# Side-chain edits in a minibinder against a Xanthobacter DUF2442 protein

Target, a DUF2442 domain-containing protein from Xanthobacter: MDYEAAREQGEARLRGPRAESAFFDPACVRLVIRLTDGAVLELVPSDVQGLERATPAELAEIELEPFGLALHFPKLNADLYVPALAQGVFGSASWMADRARRRPPADL

Starting design, a helical minibinder of 78 residues: SAEEEFEKLIESAEYIYRRVERGNLSLSSLEIKEGQLEFVVVKLEKIADEIDSERVENLRKLLERIKELIEERKREAQ

Backbone model:
Amino acid sequence: MDYEAAREQGEARLRGPRAESAFFDPACVRLVIRLTDGAVLELVPSDVQGLERATPAELAEIELEPFGLALHFPKLNADLYVPALAQGVFGSASWMADRARRRPPADL
Amino acid sequence: SAEEEFEKLIESAEYIYRRVERGNLSLSSLEIKEGQLEFVVVKLEKIADEIDSERVENLRKLLERIKELIEERKREAQ
Repeated sequence: MDYEAAREQGEARLRGPRAESAFFDPACVRLVIRLTDGAVLELVPSDVQGLERATPAELAEIELEPFGLALHFPKLNADLYVPALAQGVFGSASWMADRARRRPPADL
Repeated sequence: SAEEEFEKLIESAEYIYRRVERGNLSLSSLEIKEGQLEFVVVKLEKIADEIDSERVENLRKLLERIKELIEERKREAQ
């Protein structure tokens, strides 16, 4: 059982910081994630795939998954991968590309 | 200790298994579970020499079974 090749050559997401805690602040409409390296992410839910139409009640319940690698939102049945969030990746490549296409290039 | 870390790896594998087994995960969530599984594999192999070899092999077999289940669910999600 040597399953390491595809997995140990993992992407930066396997080597990134992990979540120590997370909560939703309804007063400022921010998802706040404290990382293991001391950094804090403050994310607007509408900028994150899977959260863009979420209500405050749905965002208030957050489960920190093993090793702090993911956040689970049980009311949304949504999962976020924390190392990707720390790198500014807020959705799939196609989702991110679709958002970029809706914003005109600087000269257009 | 290595023994404490090993127990956490077992618990993590069982958690991943439960989330995938329910069959309600999106393709995106399944890819996240795959990445979490990869993290468990990396951590296990770093401590494997300090743990009873039969127990390590049993966890490896569980991880392989979870990987197969994730692949099955991903095919169903397409």

The site on the target combines acidic Glu63, Glu65 and Asp79, polar His72 and Asn77, and the nonpolar surfaces of Pro66, Phe67, Leu69, Leu80 and Tyr81. The binder faces it mainly with helices 1 and 2. All structures and outcomes here are computed, and none comes from an assay. Edits are always to the binder, and each variant is compared with the working design, the best so far, which changes only where stated.

(1) Tyr15Arg in helix 1, with Arg60Tyr in helix 3, is predicted to diminish binding. Tyr15 hydrogen-bonds to the target's Glu65 and lies against Pro66. Arginine keeps the packing and forms salt bridges with Glu63 and Glu65, while position 60 loses the target's Tyr3. Added charge pairing does not ensure a gain, though neither edit can be blamed individually.

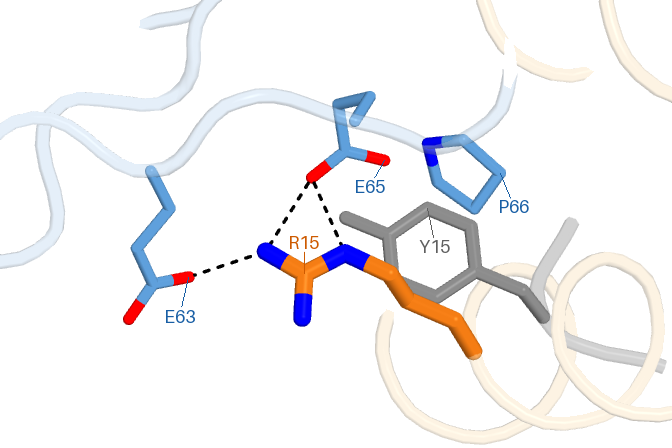
Tyr15Arg beside Glu63, Glu65 and Pro66, with the old side chain gray, the new one orange and target residues blue. These views use one predicted model apiece and draw its polar contacts as dashes; the text goes by what most predictions agree on, which may be fewer bonds.

(2) With Arg19Lys in helix 1, predicted affinity falls. Arg19 forms salt bridges with the target's Glu65 and Asp79, and both hydrogen-bonds to and rests on His72. Lysine retains only the hydrogen bond, and the binder's Asn24 and Ser29 lose contacts too. Positive charge alone seems insufficient, probably because arginine's longer reach and broad guanidinium group can span several partners.

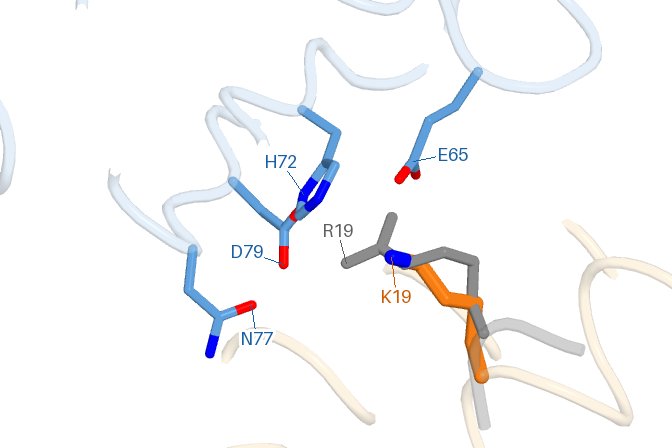
Arg19Lys with target Glu65, His72, Asn77 and Asp79.

(3) Glu38Thr in helix 2, with Arg60Tyr, leaves computed binding about the same. Glu38 has no steady target contact, and threonine only grazes the target's Ala6 and Gly10. Position 60 again loses Tyr3, which suggests that this contact is dispensable and that Tyr15Arg was the likelier liability in variant 1.

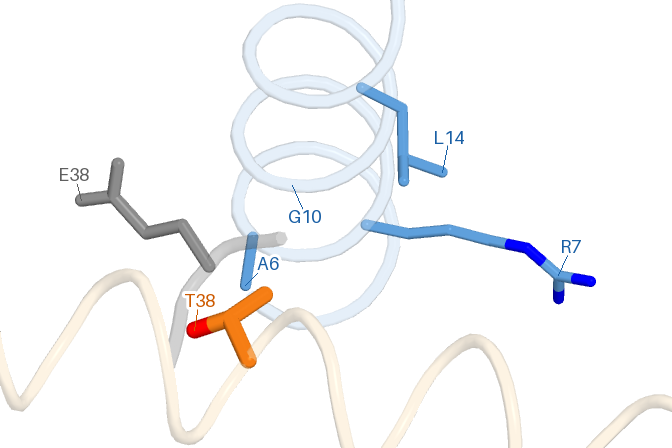
Glu38Thr with target Ala6, Arg7, Gly10 and Leu14.

(4) Arg19His with Arg60Gln is expected to reduce affinity. Neither new side chain holds a steady contact with the target. Histidine is short and mostly uncharged, a poor substitute for arginine between Glu65 and Asp79. That is the probable cause, although the edits are not separated here.

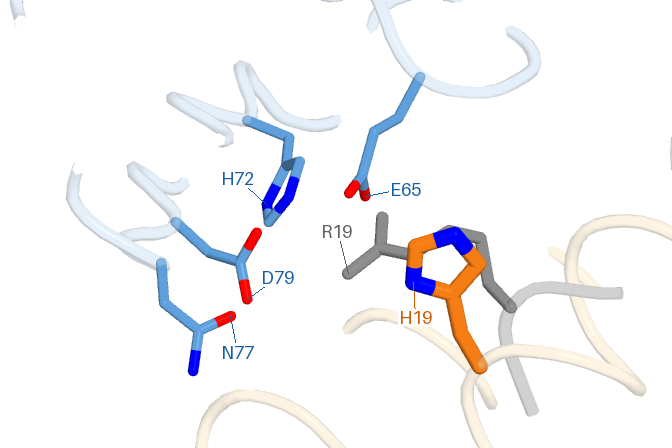
Arg19His with target Glu65, His72, Asn77 and Asp79.

(5) Leu9Gln in helix 1 has little effect on predicted affinity. Glutamine lies against the target's Phe67 as leucine does. Its methylene groups may supply enough nonpolar surface, so this position does not appear to require a fully hydrophobic residue.

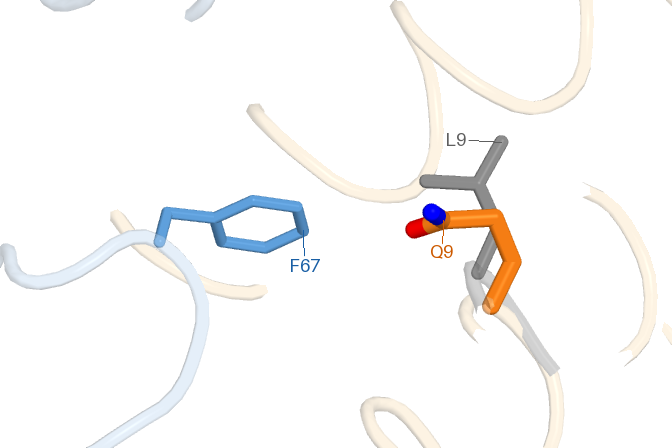
Leu9Gln with target Phe67.

(6) Ser28Arg with Glu38Gln, both in helix 2, is predicted to boost binding, and the variant becomes the working design. Neither original residue has a steady target contact. Arg28 reaches the target's Gln49 and Gly91, Gln38 brushes Arg13, and the binder's Lys8 now meets Phe67. The longer side chain at 28 plausibly widens the interface, but this variant cannot divide the credit.

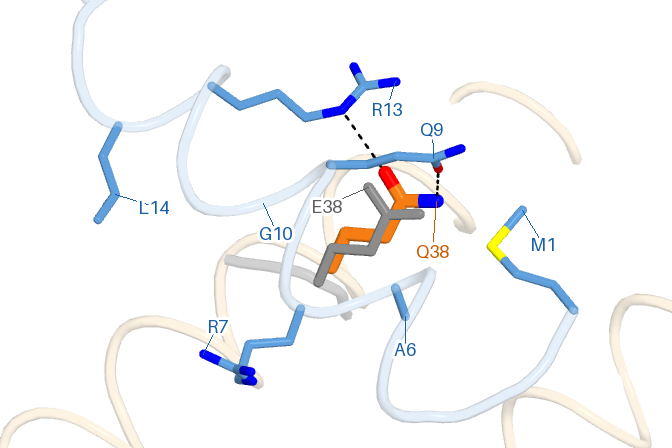
Glu38Gln with nearby target residues, including Gly10, Arg13 and Leu14.

(7) Computed binding is essentially unchanged by Ser12Ala in helix 1. Alanine sits against the target's Pro66 and Phe67 just as serine does, although the binder's Lys8 leaves Phe67. The hydroxyl appears unnecessary, and either small residue fits.

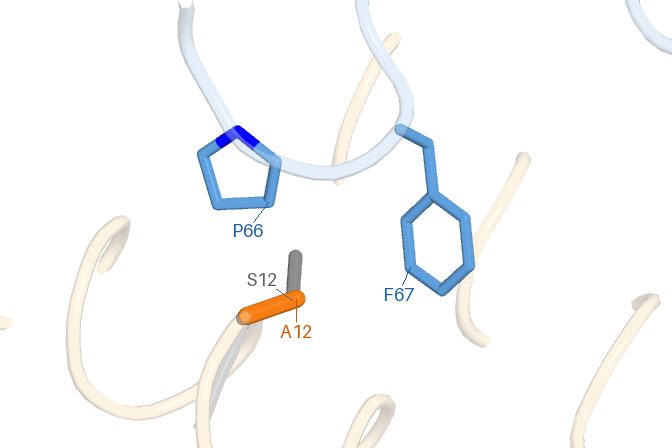
Ser12Ala with target Pro66 and Phe67.

(8) Leu44Val in helix 2 is computed to be neutral. Neither residue steadily touches the target, so a smaller hydrophobic side chain changes little at the interface. The binder's Lys8 again loses Phe67 without evident cost.

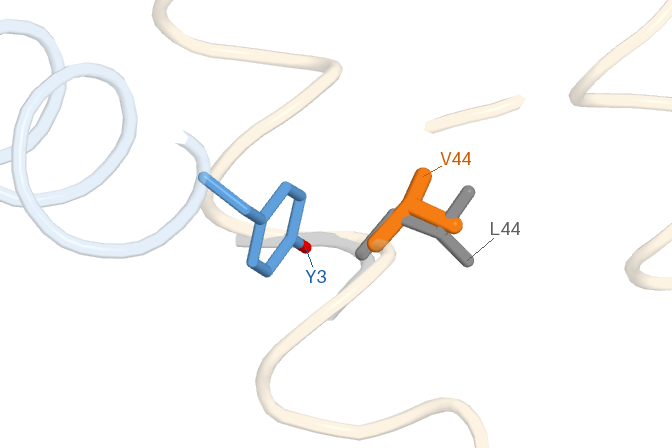
Leu44Val with target Tyr3.

(9) With Val42Lys in helix 2, predicted affinity holds level. In the working design, Val42 rests on Gly10 and Leu14 of a target helix, whereas lysine finds no steady partner. This nonpolar contact seems to contribute little.

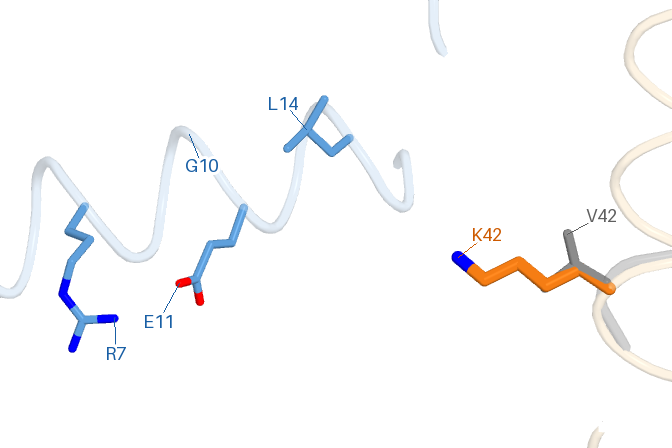
Val42Lys with target Arg7, Gly10, Glu11 and Leu14.

(10) Gln38Glu, which restores the starting residue, makes no clear difference to predicted binding. A faint contact with the target's Arg13 gives way to a salt bridge with the target's Arg15. Since Arg28 is still present, this result points to Ser28Arg as the main source of the gain in variant 6.

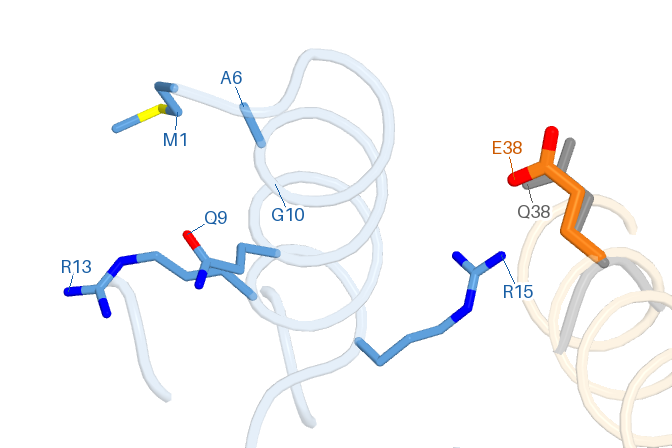
Gln38Glu with nearby target residues, including Gly10, Arg13 and Arg15.

(11) Lys33Leu in helix 2 is expected to leave affinity about where it is. Lys33 forms salt bridges with the target's Glu65 and Asp79, whereas leucine only skims Glu65. The binder shifts, its Tyr15 switching from Glu65 to Glu63 as a hydrogen-bond partner and its Val40 reaching Phe67. These new contacts may offset the lost charge pairing.

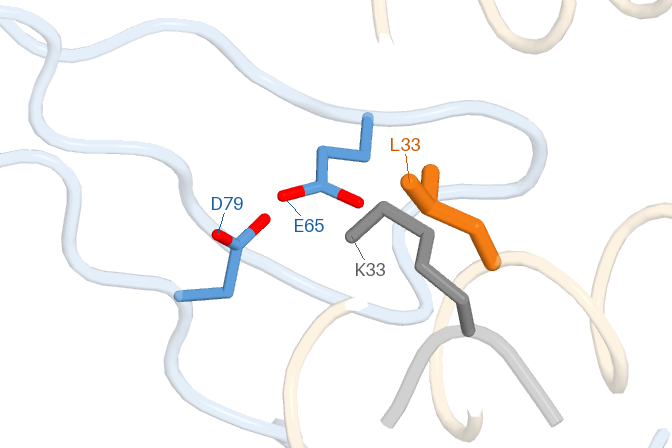
Lys33Leu with target Glu65 and Asp79.

(12) Val42His is also neutral for computed binding. Histidine trades valine's contact with the target's Gly10 and Leu14 for packing and a hydrogen bond at Glu11. Position 42 appears to accept quite different chemistries.

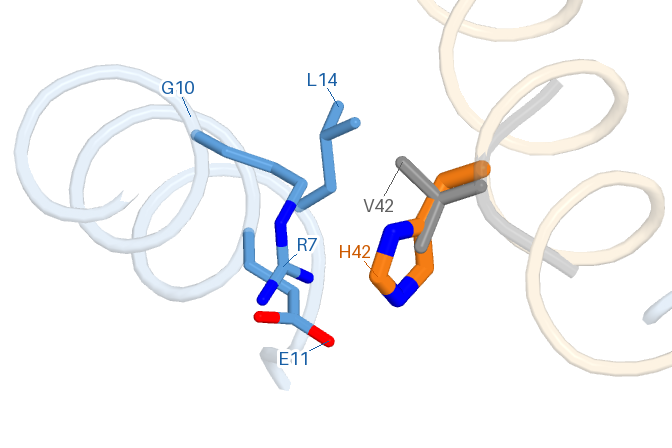
Val42His with target Arg7, Gly10, Glu11 and Leu14.

(13) With Arg19Glu and, in helix 2, Glu31Gln, predicted affinity falls sharply. The binder has no reliable modelled placement, so new contacts cannot be described. Glu31 only grazes the target's Ser92 in the working design. The likelier cause is the charge reversal at 19, which would bring a carboxylate up to the target's Glu65 and Asp79.

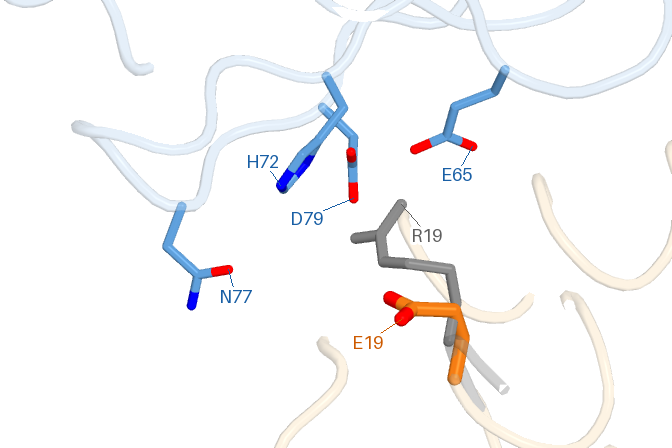
Arg19Glu with target Glu65, His72, Asn77 and Asp79.

(14) Lys33Val is computed to be strongly unfavorable. Like leucine, valine gives up the salt bridges to the target's Glu65 and Asp79 and the binder shifts, so lost charge cannot be the whole explanation. Here the binder's Ser12 also leaves Phe67. Valine's short, β-branched side chain may suit the helix less well, but the contacts do not clearly account for so large a difference.

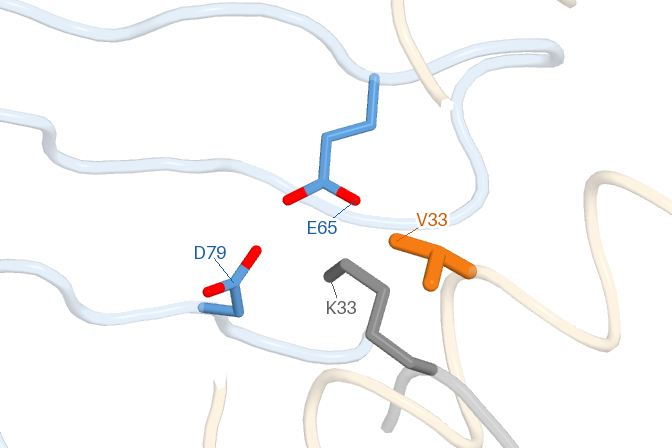
Lys33Val with target Glu65 and Asp79.

(15) Asn24Met, in the loop after helix 1, with Gln36Tyr in helix 2, is predicted to diminish binding greatly. Methionine preserves the backbone hydrogen bond to the target's Asn77. Tyrosine keeps Gln36's packing on Leu69 but replaces its hydrogen bond to Glu65 with one to the Pro66 backbone, lying against both residues. The binder's Ser12 loses Phe67. The ring may crowd this target loop, or methionine may suit the binder's turn poorly.

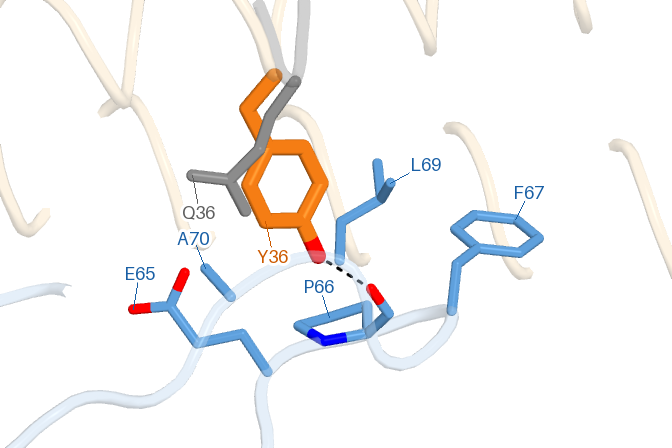
Gln36Tyr with target Glu65, Pro66, Phe67, Leu69 and Ala70.

(16) Lys46Arg in helix 2, with Glu64Gln in helix 3, produces no clear change in predicted affinity. Arginine lies against the target's Leu14 as lysine does, and position 64 has no steady contact before or after. Both are conservative exchanges that preserve the interface.

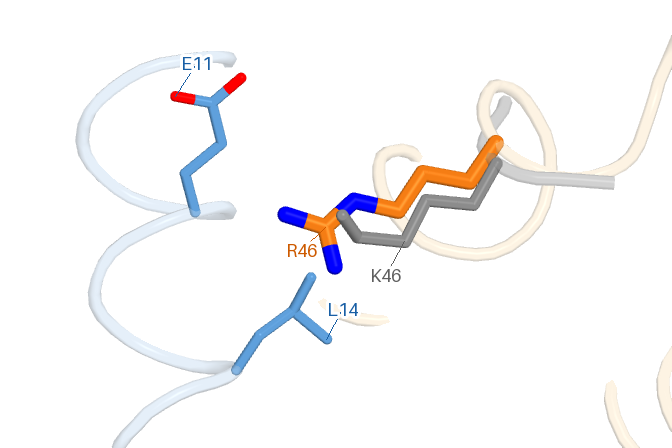
Lys46Arg with target Glu11 and Leu14.

(17) With Arg19His alone, computed binding goes down steeply. Histidine touches the target's His72 but loses the hydrogen bond to it and the salt bridges to Glu65 and Asp79. As with lysine, the binder's Asn24 loses its bond to Asn77 and Ser29 its packing on Asp79. This variant isolates the edit and suggests that Arg19 also holds neighboring contacts in place.

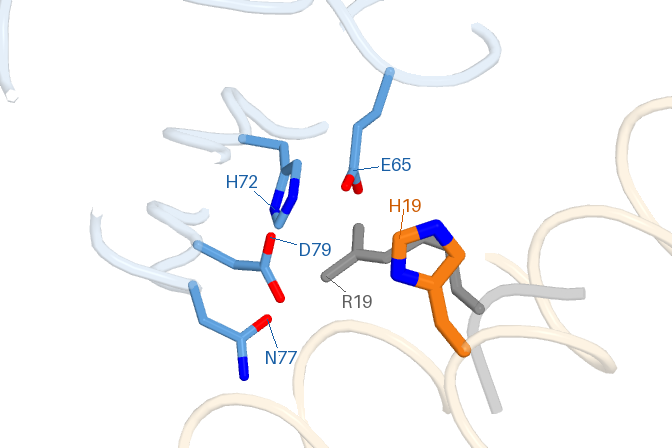
Arg19His with target Glu65, His72, Asn77 and Asp79.

(18) Ser12Glu with Leu44Glu is expected to reduce affinity substantially. Glu12 still touches the target's Phe67 but loses Pro66 and brings a negative charge close to Glu65, which probably repels it. Glu44, like leucine, has no steady target contact, though it could disturb the binder's own packing. Either edit may contribute.

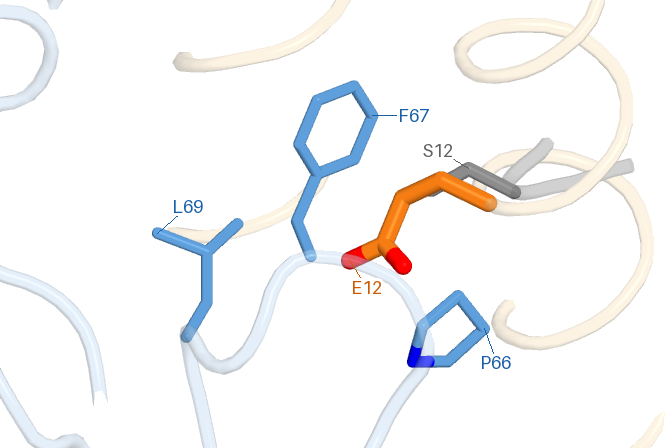
Ser12Glu with target Pro66, Phe67 and Leu69.

(19) With Gly35Lys in helix 2, predicted affinity rises, and the variant becomes the working design. Glycine makes only slight contact with the target's Tyr81, whereas lysine packs against it. The long aliphatic chain probably covers exposed aromatic surface, and replacing glycine may also steady the helix.

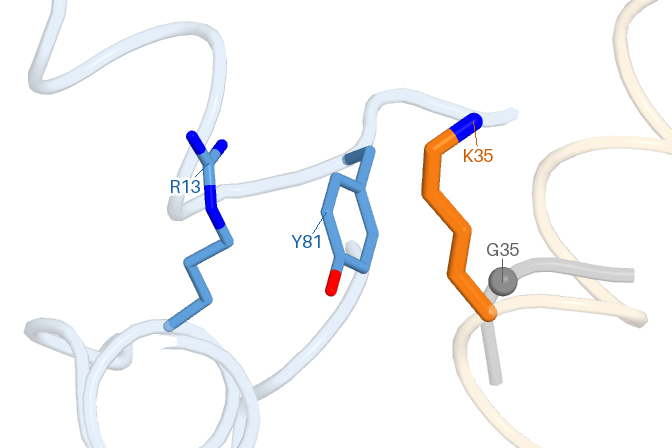
Gly35Lys with target Arg13 and Tyr81.

The best design overall is variant 19, which carries Ser28Arg, Gly35Lys and Glu38Gln. It is predicted to bind far better than the starting design, and its interface is modelled with confidence.

Final design: SAEEEFEKLIESAEYIYRRVERGNLSLRSLEIKEKQLQFVVVKLEKIADEIDSERVENLRKLLERIKELIEERKREAQ

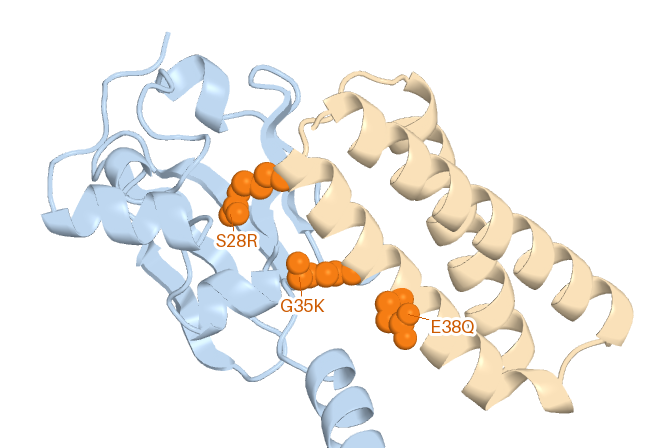
The final complex, with the target pale blue, the binder pale orange and side chains that differ from the start as orange spheres.

For this target, the predictions favor arginine at binder position 19, spanning the target's Glu65, His72 and Asp79. They also favor long side chains at 28 and 35, where arginine reaches Gln49 and Gly91 and lysine covers Tyr81. Tyr15 and Gln36 are best kept as hydrogen-bond partners for Glu65, though they were changed only alongside other edits. Position 12 suits a small residue against Pro66 and Phe67, and position 33 accepts lysine or leucine. The binder's Ser29, Ile32 and Phe39 were never varied, but they supply a hydrogen bond to Asp79 and nonpolar packing around Tyr81 and Phe67. Positions 9, 38 and 42 tolerate the changes tried.

The predictions argue against replacing Arg19 or placing valine at 33 and, less certainly, against acidic residues near the target's Glu65 and Asp79 or a bulky ring at 36.